# A minibinder against a flowering-plant RNA polymerase subunit

The target is a DNA-directed RNA polymerase subunit from Mesangiospermae.

Target sequence: MDGLTTAKADLTVYVHPSKSNKLADAVRKQLSSLLFTYDELFDGVLLSHKISFQSNHAKILHGLIPYFGVKVRAKLLIFSPKPNMLLEGKVVKLSKESIHVIVLGFTSAAIMSEDIREEFKYKIKHGAGCFASSSHKWHRIKVGSMVQFAVKRSLKRCRD

Starting binder: QMSSYELLKDILAVFRQFLRAAKSPGERAKVRSEFKDVLRQWKQKRRDNGEAGDDDGVNENMLNVD

Computed backbone of the complex, before any changes:
Amino acid sequence: MDGLTTAKADLTVYVHPSKSNKLADAVRKQLSSLLFTYDELFDGVLLSHKISFQSNHAKILHGLIPYFGVKVRAKLLIFSPKPNMLLEGKVVKLSKESIHVIVLGFTSAAIMSEDIREEFKYKIKHGAGCFASSSHKWHRIKVGSMVQFAVKRSLKRCRD
Amino acid sequence: QMSSYELLKDILAVFRQFLRAAKSPGERAKVRSEFKDVLRQWKQKRRDNGEAGDDDGVNENMLNVD
Repeated sequence: MDGLTTAKADLTVYVHPSKSNKLADAVRKQLSSLLFTYDELFDGVLLSHKISFQSNHAKILHGLIPYFGVKVRAKLLIFSPKPNMLLEGKVVKLSKESIHVIVLGFTSAAIMSEDIREEFKYKIKHGAGCFASSSHKWHRIKVGSMVQFAVKRSLKRCRD
Repeated sequence: QMSSYELLKDILAVFRQFLRAAKSPGERAKVRSEFKDVLRQWKQKRRDNGEAGDDDGVNENMLNVD
């Protein structure tokens, strides 16, 4: 499936000794804080994880930081849009130069003016900007519109 | 920040698109299985954040739109 990938990671999770009676739950909670956020290493949004504890032994770190190190293996489901993948997004900002949309886990995706189909022309109506279609009389792209676009600068139709 | 229900709406839109793009019954089953896992973790994250509310209607059948 394009855009959904599974990755395996071997992690060491550091857990405060006060949580030692619920070690698995503490590990799960720490890893869950990363869900539905963008991860630069995988260039995508973490959607789920499945955790396996390796060897089930926690080791105490000595010195000034007496935390338990818990080794886990995580199977991660990652949403990572690929070039030419079609996505839908809600327009949050637009100008003559670009259209900005919100997609799952990303602050915005920018659709540059060179990637907008030529049939859409920038216009200002009632003090608000929009892109109006010359081919389809009632098609407009404005703040709040849902648009379909291809990832990156690839344009094939009015999707942007 | 995005509310948990706004996030759910985006998750649903993404998985519906993957379901439509699936080329075999096996791929459809995999998409539904992954969505079920994502929903479970969405619900758990809501509970962890103290956002627990009525989500009894939130299940994998939400993909059965068409």

All structures and outcomes here are computed predictions, with nothing measured at the bench.

## The target-facing sides of helices 1 and 2

Round 1 makes V14W in binder helix 1, and predicted affinity is lower than for the starting design, our initial reference. Valine rests against target Phe79 and Leu104, and tryptophan keeps both partners. However, binder Phe18 loses target Gly3 and Met85, and binder Trp42 loses target Phe36, suggesting that the large indole ring props the interface open.

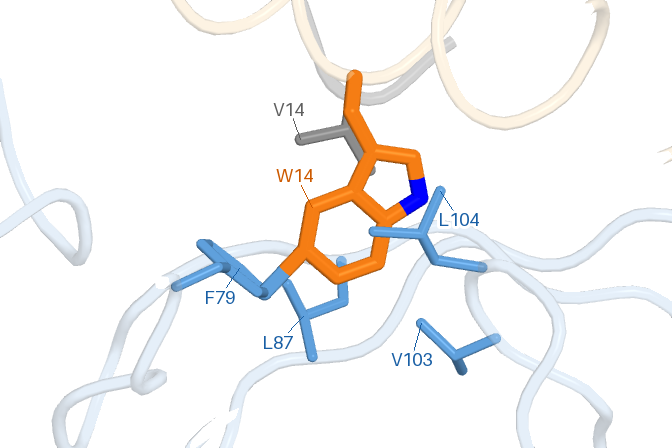
V14W beside target Phe79 and Leu104, with the old side chain in gray, the new one in orange and target residues in blue. The close-ups each come from a single predicted structure, whose polar contacts are dashed; the text counts only contacts that most of the models share.

Round 2, V38M in helix 2, gives a predicted loss. Valine sits against target Phe36 and Leu47, a hydrophobic spot that may have little room for a longer side chain. The methionine variant cannot be placed reliably on the target, so its contacts are unknown.

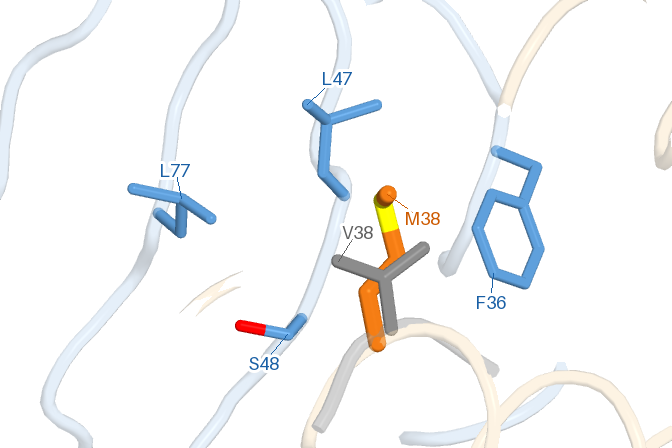
V38M with target Phe36, Leu47, Ser48 and Leu77.

In round 3, E27Q leaves predicted affinity about the same. Glutamate and glutamine alike only graze target Met1 from helix 2, so the charge seems to matter little. The starting design remains the reference.

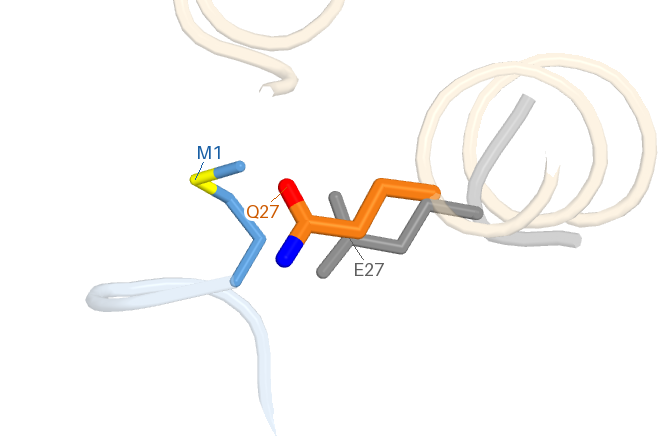
E27Q next to target Met1.

## Around target Glu88, Arg28 and Lys50

Round 4 brings Q17S to helix 1, for a predicted gain. Glutamine hydrogen-bonds to the backbone of target Leu86, whereas serine lies against target Leu87 and bonds to the backbone of Glu88. Binder Arg16 also gains a salt bridge to that glutamate, although binder Val31 loses target Met1. The shorter side chain may let the helix settle closer to this strand. The Q17S variant becomes the reference.

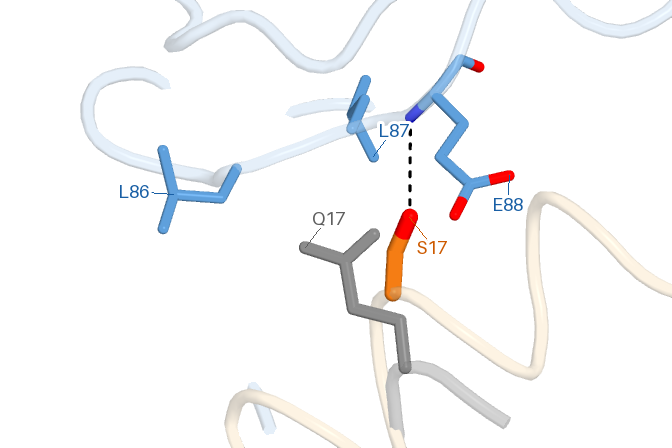
Q17S alongside target Leu86, Leu87 and Glu88.

Round 5, D48L in helix 2, is predicted to be roughly neutral. Aspartate forms a salt bridge with target Arg28 and touches Lys29, while leucine only brushes target Lys29 and Ser32. Binder Lys30 and Val31 meanwhile pick up target Met1. Either the bridge is worth little or these contacts offset its loss. The edit is not kept.

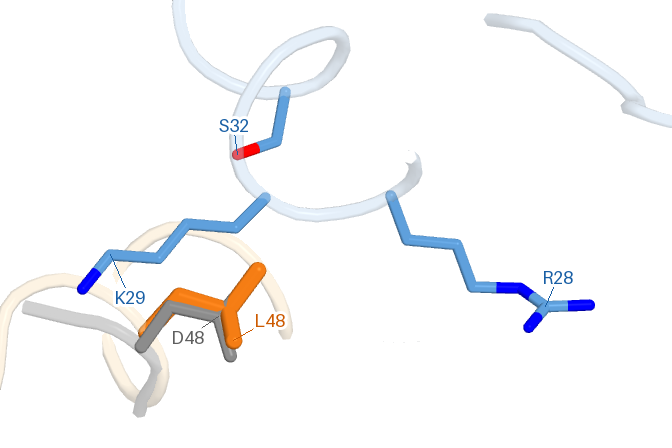
D48L with target Arg28, Lys29 and Ser32.

With K9Q in round 6, predicted affinity is higher. Neither lysine nor glutamine makes a persistent contact with the target from this helix 1 position, so the contacts do not explain the result. The edit is carried forward, making K9Q+Q17S the reference.

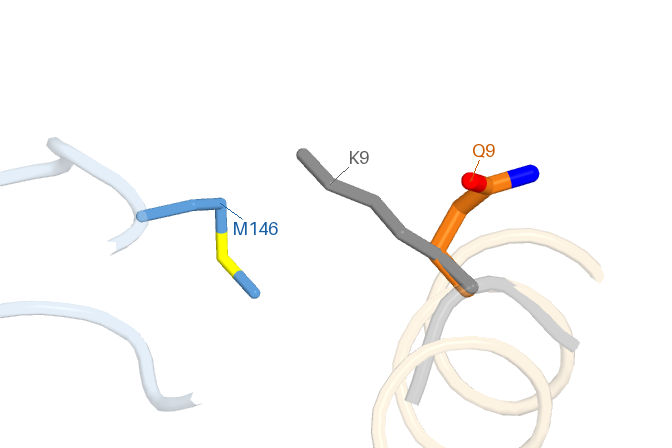
K9Q shown with target Met146.

Round 7 tries D37I in helix 2 and returns a predicted loss. Aspartate pairs with the positive charge of target Lys50; isoleucine cannot, and merely skims target Ser48. Among other shifts, binder Ala13 and Arg16 part from target Glu88. Giving up a salt bridge for so little hydrophobic contact is a likely cause.

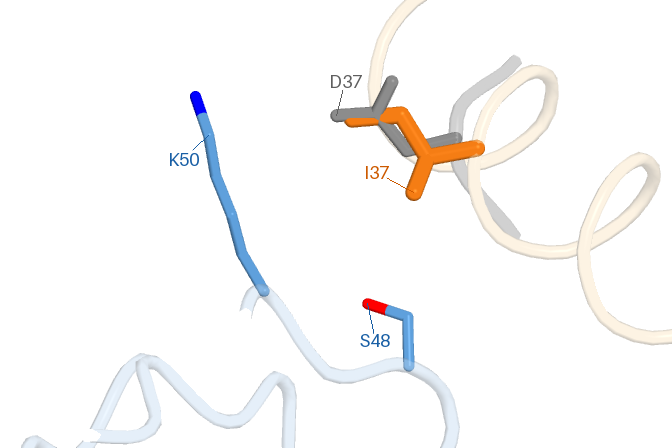
D37I near target Ser48 and Lys50.

In round 8, A13P produces a large predicted loss. Alanine touches target Glu88, and proline keeps that contact while adding target Met146. But proline lacks the amide hydrogen that a helix needs, and it probably distorts helix 1. Consistent with a wider disturbance, binder Arg16 loses its bridge to target Glu88, and binder Gln44 and Asp48 both lose target Arg28.

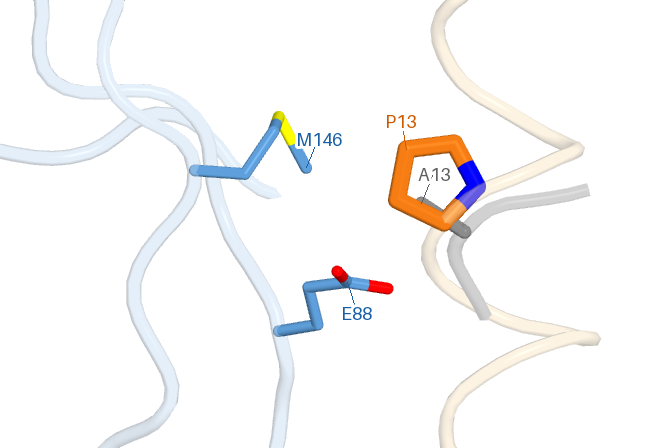
A13P with target Glu88 and Met146.

## The strands bearing target Phe36, Phe79 and Glu88

Round 9 makes V14L, and predicted affinity is lower. Leucine retains target Phe79 but trades Leu104 for Leu47, while binder Phe18 loses target Gly3. Since tryptophan also fares worse here, this spot appears to suit the compact shape of valine better than a larger hydrophobic group.

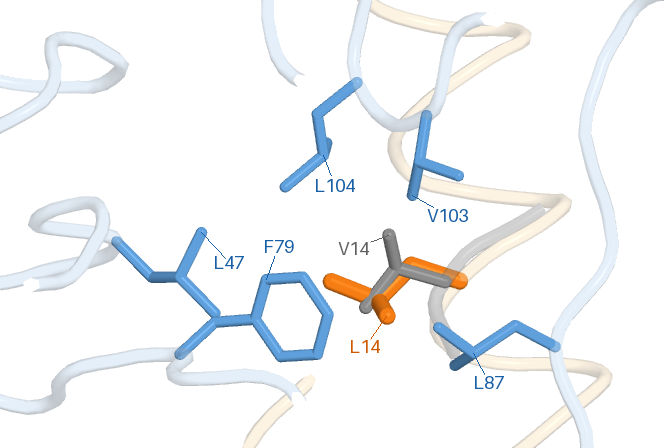
V14L among target Leu47, Phe79 and Leu104.

Round 10, R16I in helix 1, lowers predicted affinity sharply. The salt bridge from arginine to target Glu88 gives way to a glancing contact from isoleucine. No other contacts change, which makes this the cleanest evidence that the charge pair matters.

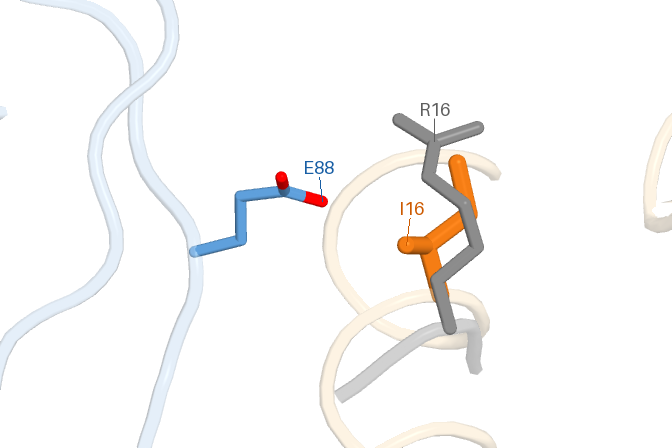
R16I beside target Glu88.

V38L, in round 11, brings a large predicted loss. Leucine meets target Phe36 and Leu47 just as valine does, but the surroundings rearrange: binder Phe15 loses target Leu47, for example, and binder Ala13 loses target Glu88. Taken with the methionine result, this suggests a tight space where even one extra carbon displaces the neighbors.

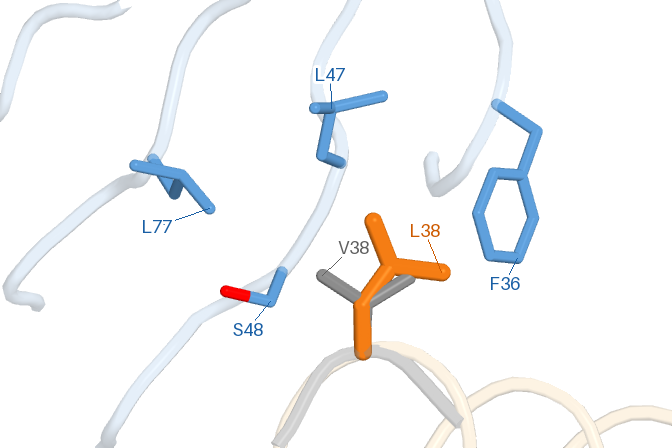
V38L with target Phe36, Leu47, Ser48 and Leu77.

Round 12 puts K45M into helix 2, at a predicted loss. Lysine lays its aliphatic stem against target Phe36 and hydrogen-bonds to the backbone of target Ser32 and Leu35. Methionine preserves only the Phe36 contact, so the amino group probably makes the difference. The contact of binder Trp42 with target Phe36 also goes, as does the salt bridge from binder Arg16.

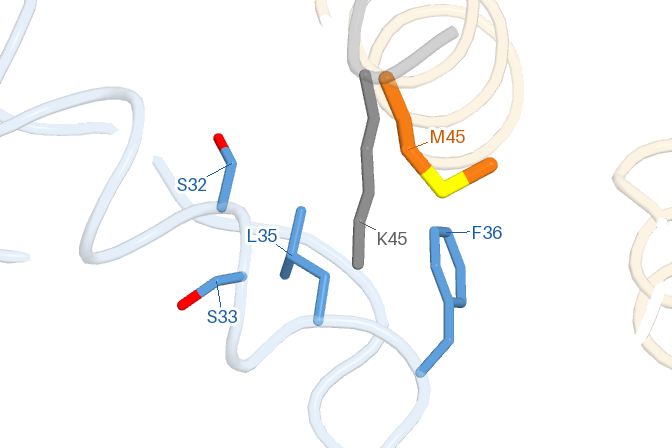
K45M with target Ser32, Leu35 and Phe36.

## From target Lys50 across Leu47 to Met1

In round 13, D37R makes predicted affinity much lower. Arginine finds a hydrogen bond to target Ser48, but the salt bridge to target Lys50 is gone, along with that from binder Arg16 to target Glu88. Placing a positive charge near the lysine plausibly explains why arginine costs more than neutral isoleucine.

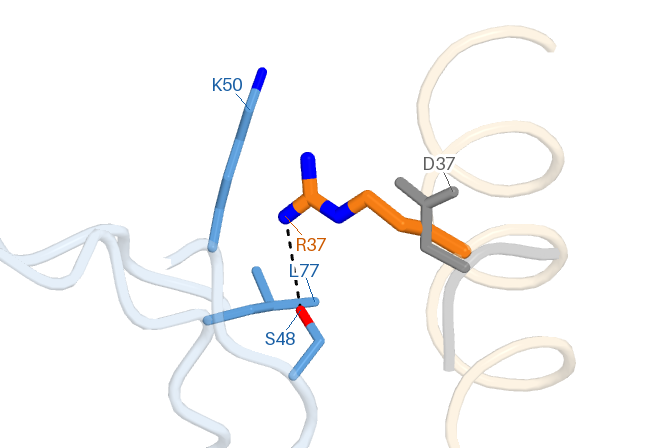
D37R near target Ser48, Lys50 and Leu77.

Round 14, F15D in helix 1, gives a large predicted loss. Phenylalanine leans on target Leu47, whereas the aspartate variant has no dependable modelled position on the target. A carboxylate is costly to bury against leucine and might also unsettle the binder's own fold, though there are no contacts to confirm either idea.

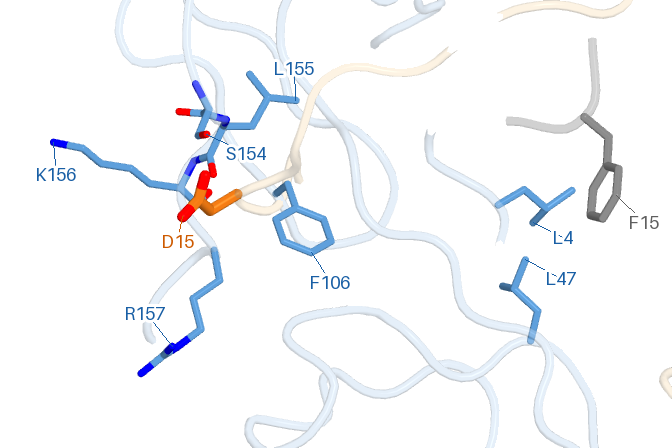
F15D laid onto the reference's pose, with target residues including Leu4, Leu47 and Phe106.

For E34L in round 15, predicted affinity is lower. Both side chains reach target Leu77 from helix 2, so the local contact offers no explanation. Elsewhere the changes are mixed: binder Asp10 gains a hydrogen bond to the backbone of target Leu104, but binder Arg16 loses its salt bridge, which may weigh more.

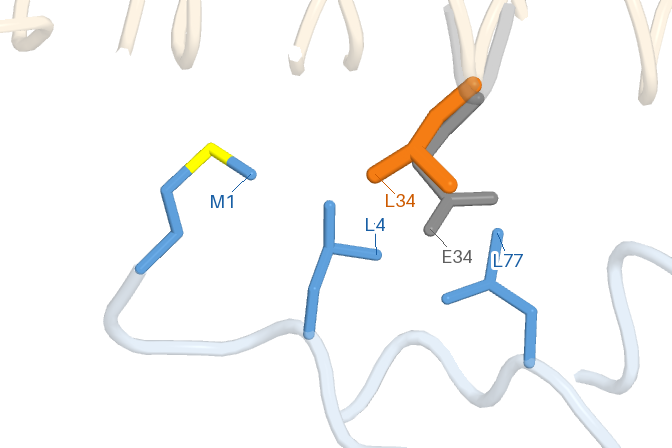
E34L with target Met1, Leu4 and Leu77.

Round 16 introduces F18W in helix 1, and the predicted loss is large. Phenylalanine nestles among target Met1, Gly3, Leu4, Phe79 and Met85. Tryptophan gives up Gly3 but adds target Leu47 and a hydrogen bond to the backbone of target Asp2. Binder Ala13 and Arg16, however, both lose target Glu88, as though fitting the bigger ring levers the helix away from that strand.

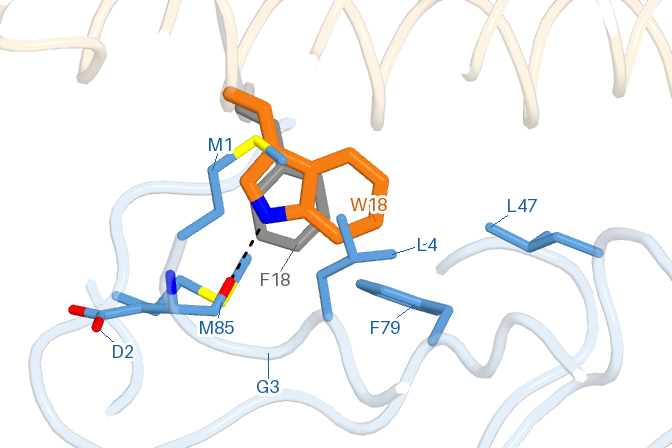
F18W among target Met1, Asp2, Leu4, Leu47, Phe79 and Met85.

Round 17, F18L, results in a predicted loss. Leucine holds on to target Gly3, Leu4 and Met85 but no longer reaches Met1 or Phe79, and binder Asp37 loses its bridge to target Lys50. With leucine apparently too small and tryptophan too bulky, phenylalanine looks the closest fit of those tried.

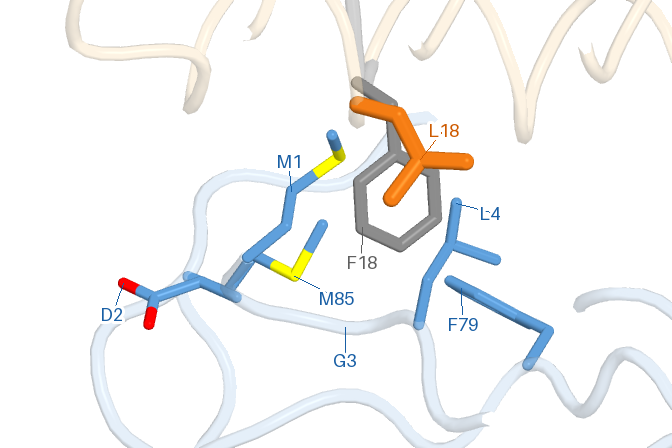
F18L among target Met1, Gly3, Leu4, Phe79 and Met85.

## The interface as a whole

No edit after round 6 is carried forward. The best design is K9Q+Q17S, whose predicted affinity is much higher than that of the start and whose interface is modelled with confidence.

Final binder: QMSSYELLQDILAVFRSFLRAAKSPGERAKVRSEFKDVLRQWKQKRRDNGEAGDDDGVNENMLNVD

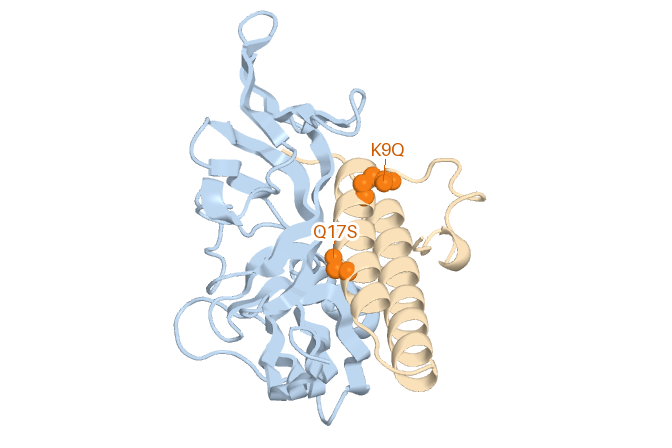
The whole final complex, with the target in pale blue, the binder in pale orange and the side chains changed by K9Q+Q17S as orange spheres.

The predictions favor a hydrophobic center with closely matched side chain sizes. That means compact valines at binder position 14, against target Phe79 and Leu104, and at position 38, against target Phe36 and Leu47. It also means phenylalanines at binder position 15, on target Leu47, and at position 18, among target Leu4, Phe79 and Met85.

Around that center, they favor specific polar partners: binder Arg16 for the charge of target Glu88, a short Ser17 for its backbone, binder Asp37 for target Lys50, and binder Lys45 for the backbone of target Ser32 and Leu35. In the binder, glutamine is preferred to lysine at position 9 and glutamate to leucine at 34, for less clear reasons, while positions 27 and 48 tolerate the edits tried. The predictions argue against extra bulk at binder positions 14, 18 and 38, a smaller side chain at 18, an acid at 15, proline within helix 1, and removing or reversing the charges at 16, 37 and 45.